# Antibody substitutions against a Rhodomicrobium DUF86 protein

The target was a DUF86 domain-containing protein from Rhodomicrobium.

Target sequence: MTASSHSNTARNLAQVVENIDVIEAYVAGLEESAFLADAKTRDAVERCLQRLIEALDRIRKRGDENIIPGLPWTGIQGLGNRLRHEYDAIDGVQIWAIVKEDLPSLKTAALKALKGFG

Starting Fv, each chain numbered sequentially (H: marks heavy, L: light, and target residues have no prefix): VH: EVQLVESGGGLVQPGGSLRLSCAASGFNFSDYEMNWVRQAPGKGLEWVSYILSFGKLTYYADSVKGRFTISRDNAKNSLYLQMNSLRAEDTAVYYCARVLYEDIGDSDYQYFDYWGQGTLVTVSS VL: DIVMTQSPLSLPVTPGEPASISCRSSQSLLDDDGNNLLDWYLQKPGQSPQLLIYLASNRFSGVPDRFSGSGSGTDFTLKISRVEAEDVGVYYCMQDLSLYTFGQGTRLEIK

A model of the two together, with the target as the first chain:
Amino acid sequence: MTASSHSNTARNLAQVVENIDVIEAYVAGLEESAFLADAKTRDAVERCLQRLIEALDRIRKRGDENIIPGLPWTGIQGLGNRLRHEYDAIDGVQIWAIVKEDLPSLKTAALKALKGFG
Amino acid sequence: EVQLVESGGGLVQPGGSLRLSCAASGFNFSDYEMNWVRQAPGKGLEWVSYILSFGKLTYYADSVKGRFTISRDNAKNSLYLQMNSLRAEDTAVYYCARVLYEDIGDSDYQYFDYWGQGTLVTVSS
Amino acid sequence: DIVMTQSPLSLPVTPGEPASISCRSSQSLLDDDGNNLLDWYLQKPGQSPQLLIYLASNRFSGVPDRFSGSGSGTDFTLKISRVEAEDVGVYYCMQDLSLYTFGQGTRLEIK
Repeated sequence: MTASSHSNTARNLAQVVENIDVIEAYVAGLEESAFLADAKTRDAVERCLQRLIEALDRIRKRGDENIIPGLPWTGIQGLGNRLRHEYDAIDGVQIWAIVKEDLPSLKTAALKALKGFG
Repeated sequence: EVQLVESGGGLVQPGGSLRLSCAASGFNFSDYEMNWVRQAPGKGLEWVSYILSFGKLTYYADSVKGRFTISRDNAKNSLYLQMNSLRAEDTAVYYCARVLYEDIGDSDYQYFDYWGQGTLVTVSS
Repeated sequence: DIVMTQSPLSLPVTPGEPASISCRSSQSLLDDDGNNLLDWYLQKPGQSPQLLIYLASNRFSGVPDRFSGSGSGTDFTLKISRVEAEDVGVYYCMQDLSLYTFGQGTRLEIK
């Protein structure tokens, strides 16, 4: 891998994986009810969601969507929009659903794309 | 080539229920935020609900919250609106609409780029 | 919820004359990036709504130069410098800062 192929996109993919790993650690061993009752953990997970979505947005804005084919990039942009606006705050049930239902496949896709850099 | 076709409208009594469908074709439905927007006879547009493609987020206008449920079946390229506890004020043509997000510099903007023909719901005793 | 208020609700215009439509929001539409999340749509008779102006002042692709948007925060204006017959329809402002809210609409008619 040359220095140019070790680009911002590879760093952003790594940030996606890193934030998913942190989220997984935060929720490890929790049931949904325990997560919903834990405001500190919910805030931390939401912050990590914001960071990983921003990393995905940077990949998209560089025109590198094809590095992770099959992602719903328009939907990811929409989620980022909602996370940024105070009037559209996501509740804890929806955060839990994203963590359990969406993040595992996103992590797999991001790891696969990272292997292509390396 | 993008097409959105609503169905399921009709006459229903107050307190009743109705399920609207929107069949999508000509685009990768599972990638897009989808919306219901309604227009009462002789009145303006009113946004009702949306559902994102990622994150499974749903949001509702205050006027319908708790009574309406938006859902989607990506395998069938279909959007749904389950309407319960219907009221006279819910009488309207209901449109499904697609949202497109585009970039401008470091920001983005969104808009409704395709709309269906609408399906009429009449709530009357 | 953000309330959007348009005036006038009915706007008869002589062809070739200017037109101006006001839109007011119950709270500021500025986001953290300094963008005004206010759009203008036109619904021509028998058609679905079409985007005219996004982010308060940007003309959408294919929209004639006679349309312009201005304003910031809570007060916004759509201007048509010289009204043509094809401009007939209902004009809506819409906020998308928090969910979506349309104004009541302004019906532009040729008199």

Nothing here was measured: the structures were predicted, and each change was judged by how a model scored the interface.

## CDR-H2 and its partner loops

The first mutant changed H:Leu57 to Ile and L:Leu99 to Gly. H:Leu57 had rested against the target's Ile90 and Gln94, while L:Leu99 made a backbone hydrogen bond to Asp88. Together, the substitutions were predicted to boost binding, and the mutant became the current lead. H:Ile57 kept both contacts and added Ile98, whereas L:Gly99 only grazed Asp88. The branched isoleucine may have fitted this largely nonpolar patch better, though either change could have been responsible.

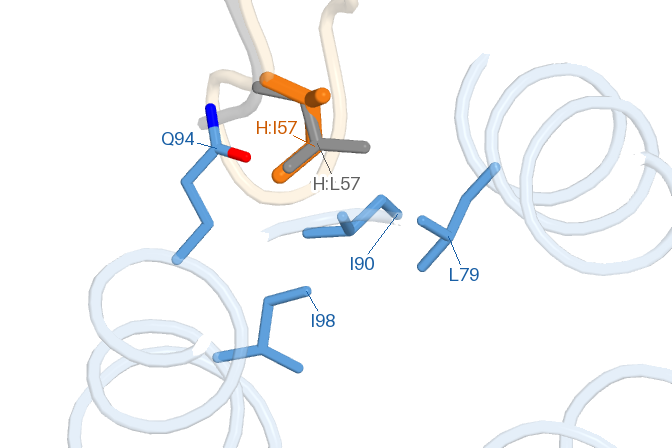
H:Leu57 to Ile, with the old side chain gray, the new one orange, and target residues Leu79, Ile90, Gln94 and Ile98 blue. In every panel, a dashed line is a polar contact in that particular model; the text follows the consensus of the predictions, so the two can differ.

Next came H:Tyr50 to Glu with L:Leu97 to Trp. The tyrosine had packed against Arg82 and hydrogen-bonded to it, and the leucine had lain against His85 and Tyr87. This mutant ranked far lower than the current lead and was dropped. The model could not place it confidently. The bulky indole may have crowded its site, but this pair alone could not separate that from the loss of the tyrosine.

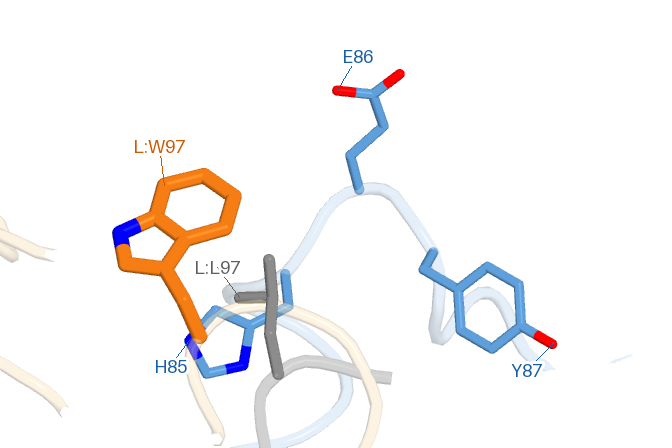
L:Leu97 to Trp, beside target His85, Glu86 and Tyr87.

H:Phe54 to Leu was combined with H:Glu102 to Lys. The phenylalanine had nestled among Pro72, Gly75, Ile76, Leu79 and Asp102, while the glutamate merely brushed Gln77. Predicted binding was much weaker, so neither change was kept. No reliable pose emerged. Shrinking so well-surrounded a side chain seemed the likelier cause, although the charge reversal could have contributed.

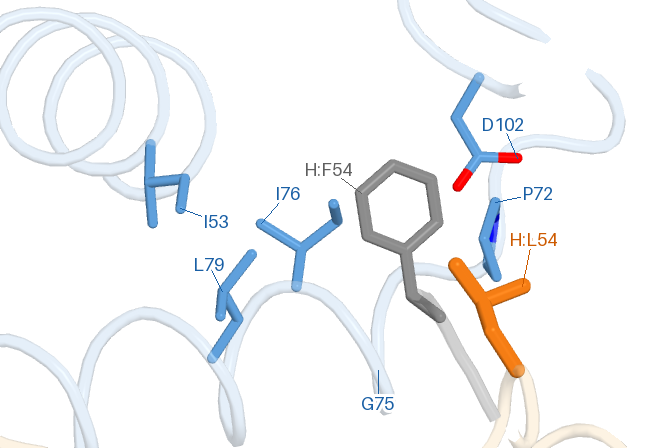
H:Phe54 to Leu, among target Pro72, Gly75, Ile76, Leu79 and Asp102.

Another mutant took H:Phe54 to Tyr in the same pocket, along with H:Tyr59 to Asp, where the old ring had only skimmed Tyr87 and Asp88. It was far inferior by the score and was set aside. Its placement was uncertain. The added hydroxyl may have lacked room, or the new aspartate may have been repelled by Asp88.

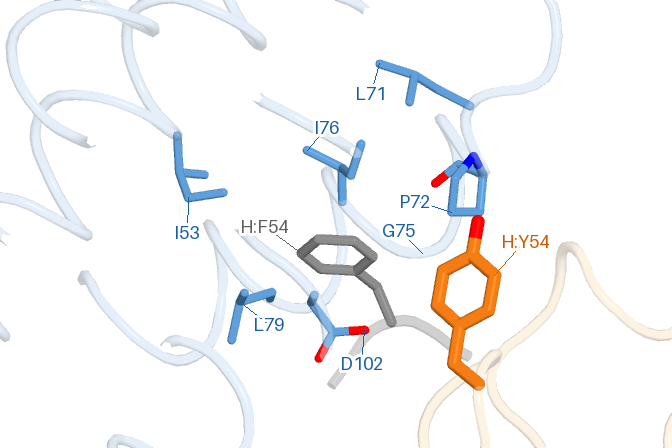
H:Phe54 to Tyr, overlaid on the earlier design's pose near target Pro72, Ile76, Leu79 and Asp102.

## CDR-H3 and the Phe54 pocket

H:Tyr101 to Trp was paired with H:Asp108 to Ser. The tyrosine had covered Gln77, Gly78 and Asn81 and hydrogen-bonded to Arg82. The aspartate had formed a hydrogen bond with Gln77 and a salt bridge with Arg84. The pair was predicted to diminish binding sharply, and the current lead stayed. The mutant had no dependable pose. Tryptophan lacks tyrosine's hydroxyl and serine lacks aspartate's charge, so links to both arginines were probably at risk.

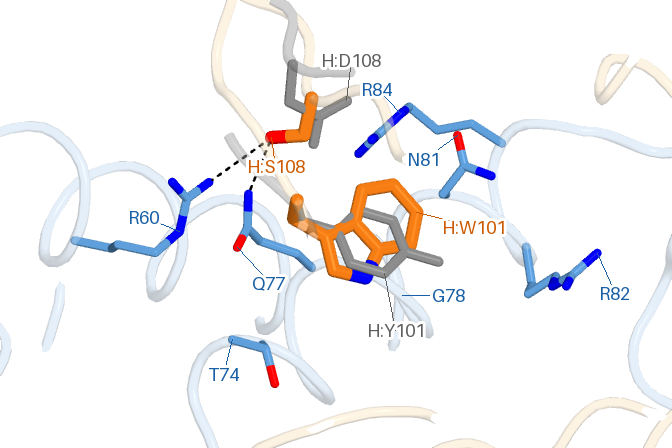
H:Tyr101 to Trp and H:Asp108 to Ser, with target Gln77, Gly78, Asn81, Arg82 and Arg84.

H:Phe54 to Leu was then tested alone, replacing the ring that lay between Pro72, Ile76 and Leu79. It ranked far worse and was discarded. Again the model found no convincing pose, so this substitution sufficed to account for the earlier result with H:Lys102. Hydrophobicity alone was apparently not enough: the pocket seemed to need phenylalanine's size and flat shape.

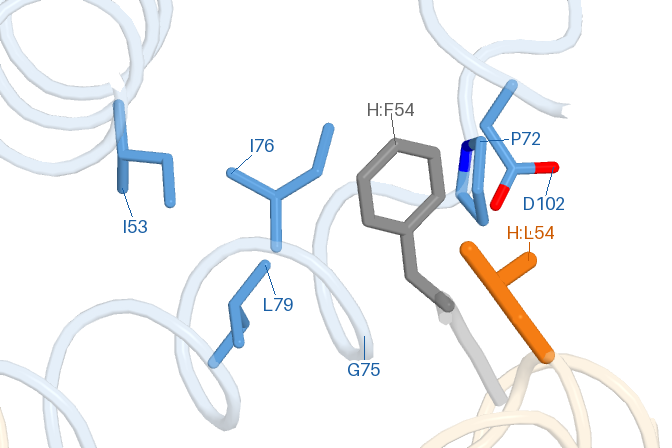
H:Phe54 to Leu on its own, with target Ile53, Pro72, Gly75, Ile76, Leu79 and Asp102.

The following mutant changed H:Gln110 to Asn and L:Asp96 to Asn. The glutamine had lightly touched Asn81 and Arg82, and the aspartate had no consistent target contact. Predicted binding was stronger, making this the current lead. H:Asn110 just reached Asn81, and L:Asn96 just reached Arg82. Meanwhile, H:Phe54 lost its contact with Gly75, and H:Asp106 its backbone hydrogen bond to Lys61. These contacts did not explain the gain.

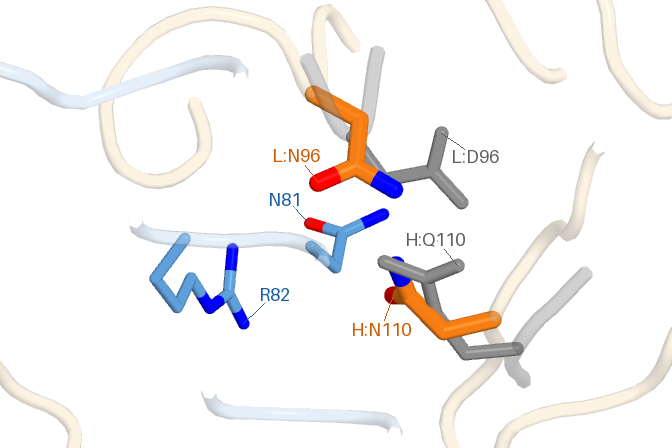
H:Gln110 to Asn and L:Asp96 to Asn, near target Asn81 and Arg82.

H:Phe54 to Gln came with H:Asp108 to Leu. In the current lead, the ring touched Pro72, Ile76, Leu79 and Asp102, and the aspartate bonded to Asn81 and Arg84. The mutant ranked much lower and was not kept. Its pose was unresolved. It put a polar group in a mostly nonpolar pocket and a nonpolar group in place of a salt bridge, and either mismatch could have been costly.

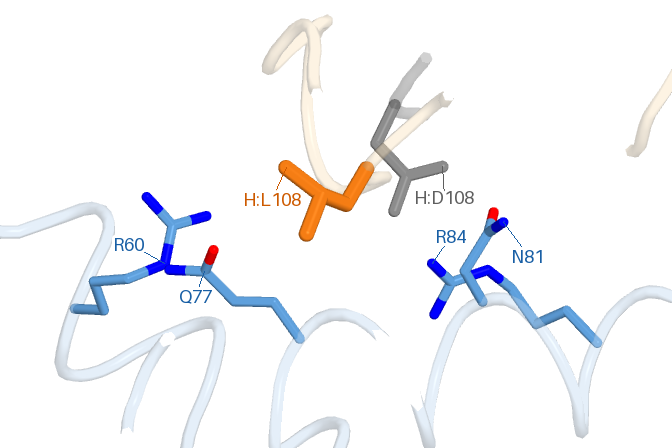
H:Asp108 to Leu, with target Arg60, Gln77, Asn81 and Arg84.

## CDR-H1 and the surface from Pro72 to Arg82

A single substitution, H:Tyr32 to Asp, replaced a ring that had leaned on Thr74. The result was superior by the score and took over as the current lead. H:Asp32 itself hardly touched Thr74, but its neighbor H:Asp31 gained hydrogen bonds to that residue's side chain and backbone. H:Phe54 also regained Gly75, although H:Leu52 lost contact with Arg82. Removing the ring probably let the loop settle closer to the start of the target helix.

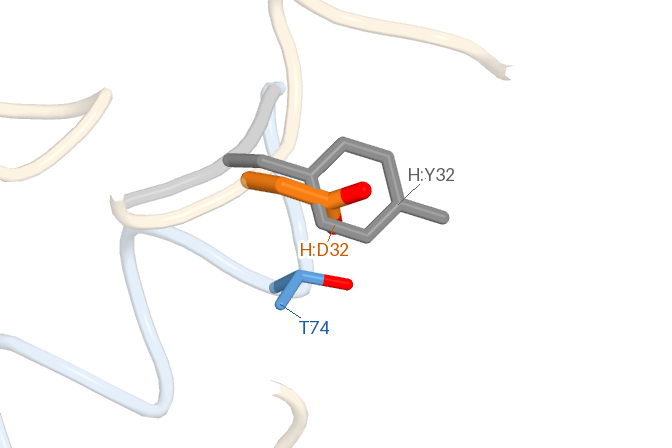
H:Tyr32 to Asp, next to target Thr74.

H:Asp31 to Gln was tried with H:Tyr50 to Ile. The aspartate had packed against Pro72 and Thr74 and hydrogen-bonded to Trp73, Thr74 and Gly75, while the tyrosine held Arg82. Predicted binding fell steeply, and the current lead was retained. H:Gln31 kept only Pro72 and the bond to the Trp73 backbone, and H:Ile50 scarcely reached Arg82. H:Tyr59 now packed against that arginine, but the H:Ser53 bond to Gly75 and the H:Asp108 bond to Asn81 disappeared. Both substitutions removed polar links, a plausible reason for the drop.

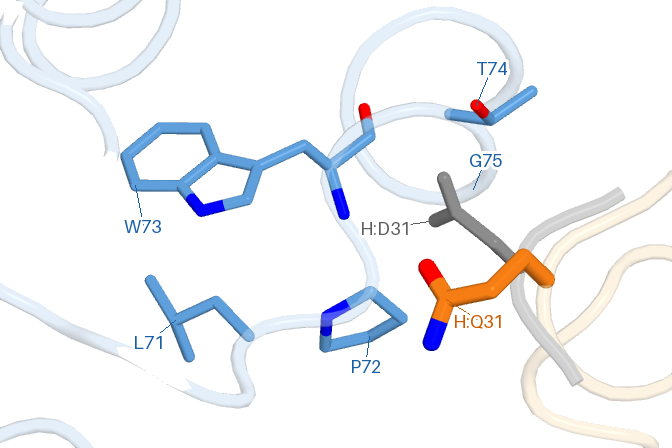
H:Asp31 to Gln, with target Pro72, Trp73, Thr74 and Gly75.

The next pair was H:Asp32 to Glu, at the fringe of Thr74, and H:Leu52 to Gly, where the leucine had covered Gly78 and Leu79. It ranked far worse and went no further. The model was unsure where it sat. Glycine probably left a gap against the helix, and the longer glutamate may also have disturbed CDR-H1.

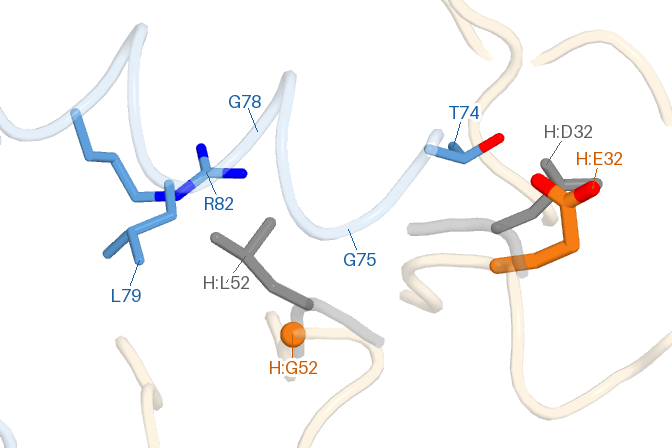
H:Leu52 to Gly and H:Asp32 to Glu, with target Thr74, Gly78 and Leu79.

H:Gly55 to Thr accompanied H:Tyr101 to Lys. The glycine had made glancing contacts with Gln94, Ile98 and Asp102, and the tyrosine had spanned Gln77, Gly78, Asn81 and Arg82. These substitutions were predicted to diminish binding greatly and were dropped. No trustworthy pose was found. Lysine would replace a broad ring with a positive charge near Arg82, while threonine might strain a turn suited to glycine.

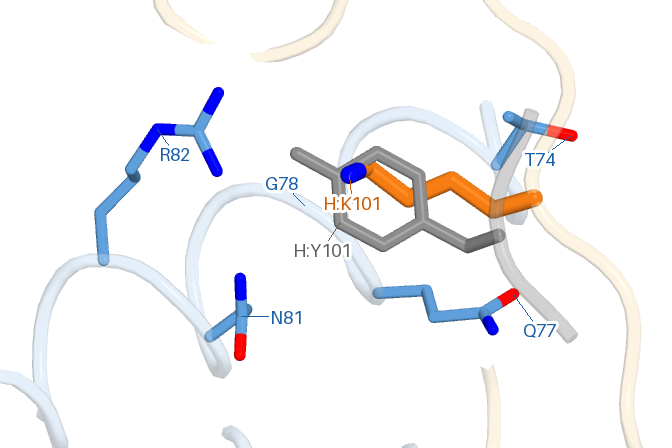
H:Tyr101 to Lys, with target Gln77, Gly78, Asn81 and Arg82.

## Light-chain position 99 and the heavy-chain loops

One mutant joined H:Asp31 to Tyr with L:Gly99 to Lys. The aspartate had anchored the stretch from Pro72 to Gly75, whereas the glycine had no stable contact. It proved far inferior by the score, leaving the current lead in place. H:Tyr31 retained Pro72 and the backbone bond to Gly75 but lost Trp73 and Thr74. L:Lys99 made a backbone hydrogen bond to Glu86, while H:Leu52 let go of Leu79 and L:Leu97 of His85. As with glutamine, a larger residue at H:31 seemed unable to reproduce aspartate's bonds, though the lysine may have shared the blame.

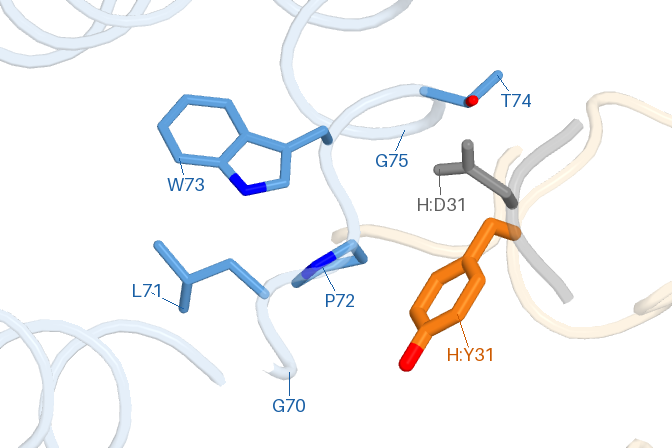
H:Asp31 to Tyr, with target Pro72, Trp73, Thr74 and Gly75.

Two glycines were then replaced: H:Gly105 to Asn, at the edge of Lys61, and L:Gly99 to Arg, where there had been no steady contact. Predicted binding was far weaker, and neither was adopted. Neither new residue engaged the target consistently, while H:Ile57 lost Leu79 and H:Asp108 lost its bond to Asn81. The contacts gave no direct explanation, although a change in loop shape was possible.

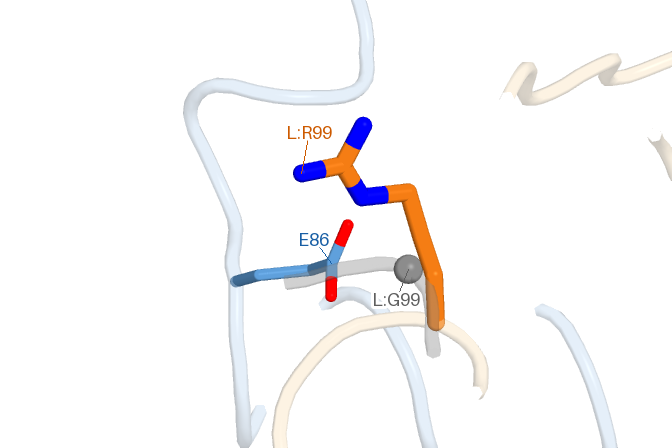
L:Gly99 to Arg, with target Glu86.

H:Tyr50 to Glu returned, again replacing the ring against Arg82, this time with L:Gly99 to Asn at the uncontacted glycine. The mutant ranked about level with the current lead, which was kept. H:Glu50 formed a salt bridge with Arg82, and L:Asn99 hydrogen-bonded to Arg82 and, through backbone, to Asp88. H:Tyr59 also packed against Arg82. However, the salt bridges from H:Glu33 to Arg82 and from H:Lys56 to Glu101 were lost, so gains and losses seemed to cancel. Glutamate's tolerance here cast suspicion on L:Trp97 in the earlier pairing, though the surrounding sequence differed.

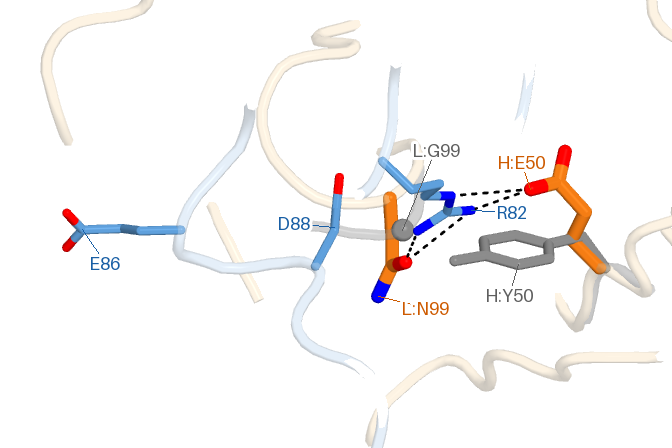
H:Tyr50 to Glu and L:Gly99 to Asn, with target Arg82, Glu86 and Asp88.

H:Asp108 to Ser, at the residue bonded to Asn81 and Arg84, was combined with L:Gly99 to Leu, restoring the original side chain where glycine made no lasting contact. This mutant ranked lower and was passed over. H:Ser108 only grazed Gln77 and Asn81, and H:Lys56 lost its salt bridge to Glu101. L:Leu99 recovered its backbone bond to Asp88, and H:Tyr59 bonded to the backbone of Asp88, Ala89 and Ile90. Those additions apparently did not offset the missing salt bridges.

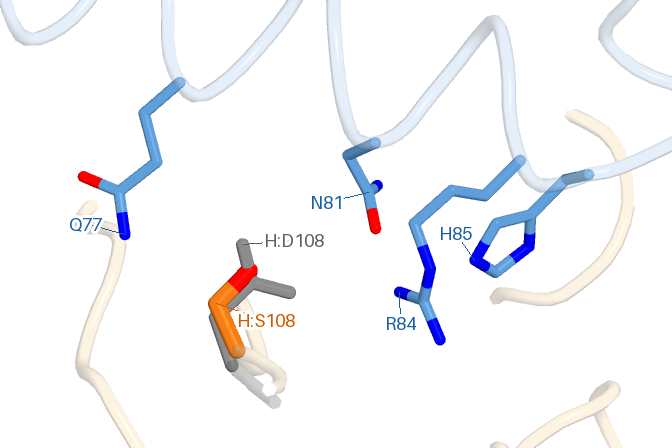
H:Asp108 to Ser, with target Gln77, Asn81, Arg84 and His85.

H:Leu52 to Met was paired with L:Gly99 to Tyr. The leucine had rested on Gly78 and Leu79, and the glycine had stood clear of the target. Predicted binding was much weaker, so the current lead remained. H:Met52 held only Leu79, while L:Tyr99 packed against Arg82 and Asp88. H:Lys56 gained packing against Ala97, Ile98 and Glu101, but H:Tyr50 lost its bond to Arg82, H:Ser53 its bond to Gly75, and H:Phe54 its contact with Ile76. Either substitution may have shifted CDR-H2 out of its fit.

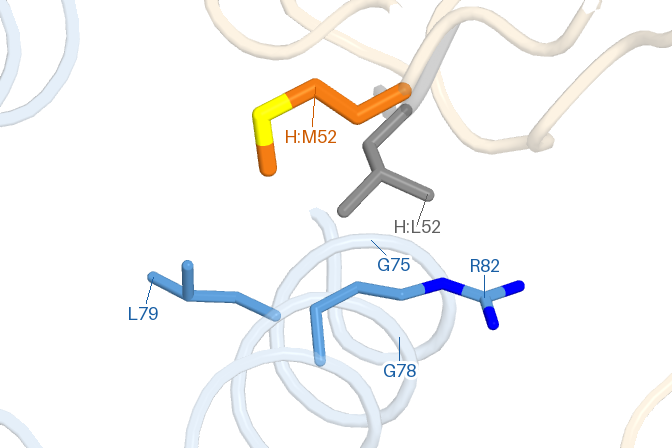
H:Leu52 to Met, with target Gly75, Gly78, Leu79 and Arg82.

## The assembled interface

The best design carried H:Tyr32 to Asp, H:Leu57 to Ile, H:Gln110 to Asn, L:Asp96 to Asn and L:Leu99 to Gly. It ranked far higher than the starting antibody, and its interface was predicted with confidence.

Final sequence: VH: EVQLVESGGGLVQPGGSLRLSCAASGFNFSDDEMNWVRQAPGKGLEWVSYILSFGKITYYADSVKGRFTISRDNAKNSLYLQMNSLRAEDTAVYYCARVLYEDIGDSDYNYFDYWGQGTLVTVSS VL: DIVMTQSPLSLPVTPGEPASISCRSSQSLLDDDGNNLLDWYLQKPGQSPQLLIYLASNRFSGVPDRFSGSGSGTDFTLKISRVEAEDVGVYYCMQNLSGYTFGQGTRLEIK

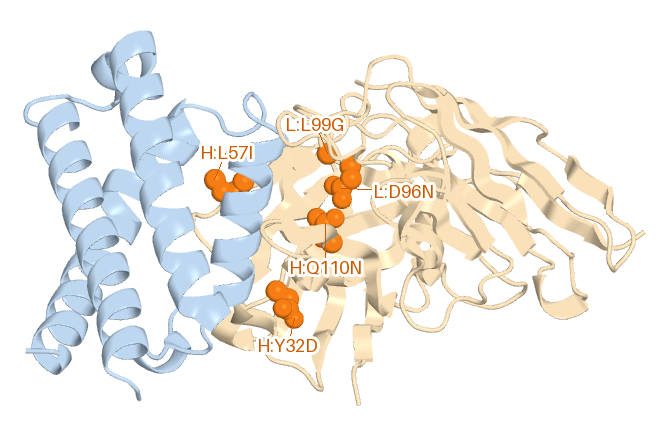
The whole final complex, with the target pale blue, the binder pale orange and side chains that differ from the start as orange spheres.

## What the target wants from a binder

The predictions favored a nonpolar core in CDR-H2: phenylalanine at H:54 among Pro72, Ile76 and Leu79, leucine at H:52 over Gly78 and Leu79, and isoleucine at H:57 reaching Ile90 and Ile98. In CDR-H1, they favored aspartate at H:31 to bond with Trp73 through Gly75, and aspartate over tyrosine at H:32.

The target's arginines were met by acids and hydroxyls. Arg82 engaged H:Glu33, H:Tyr50, H:Tyr101 and L:Tyr100, while Arg84 paired with H:Asp108 and Arg60 with H:Asp103. Toward the edges, H:Lys56 paired with Glu101, and L:Asp31, L:Leu37 and L:Leu97 lay against His85. At L:99, glycine or asparagine appeared in the best-ranked designs.

The clearest thing to avoid was leucine at H:54. Other warnings came from paired substitutions and were less certain: enlarging H:31 or L:97, replacing H:Leu52 or H:Tyr101, removing the charge at H:108, and placing long or bulky side chains at L:99. Overall, the predictions favored keeping the central contacts intact and making small adjustments around them.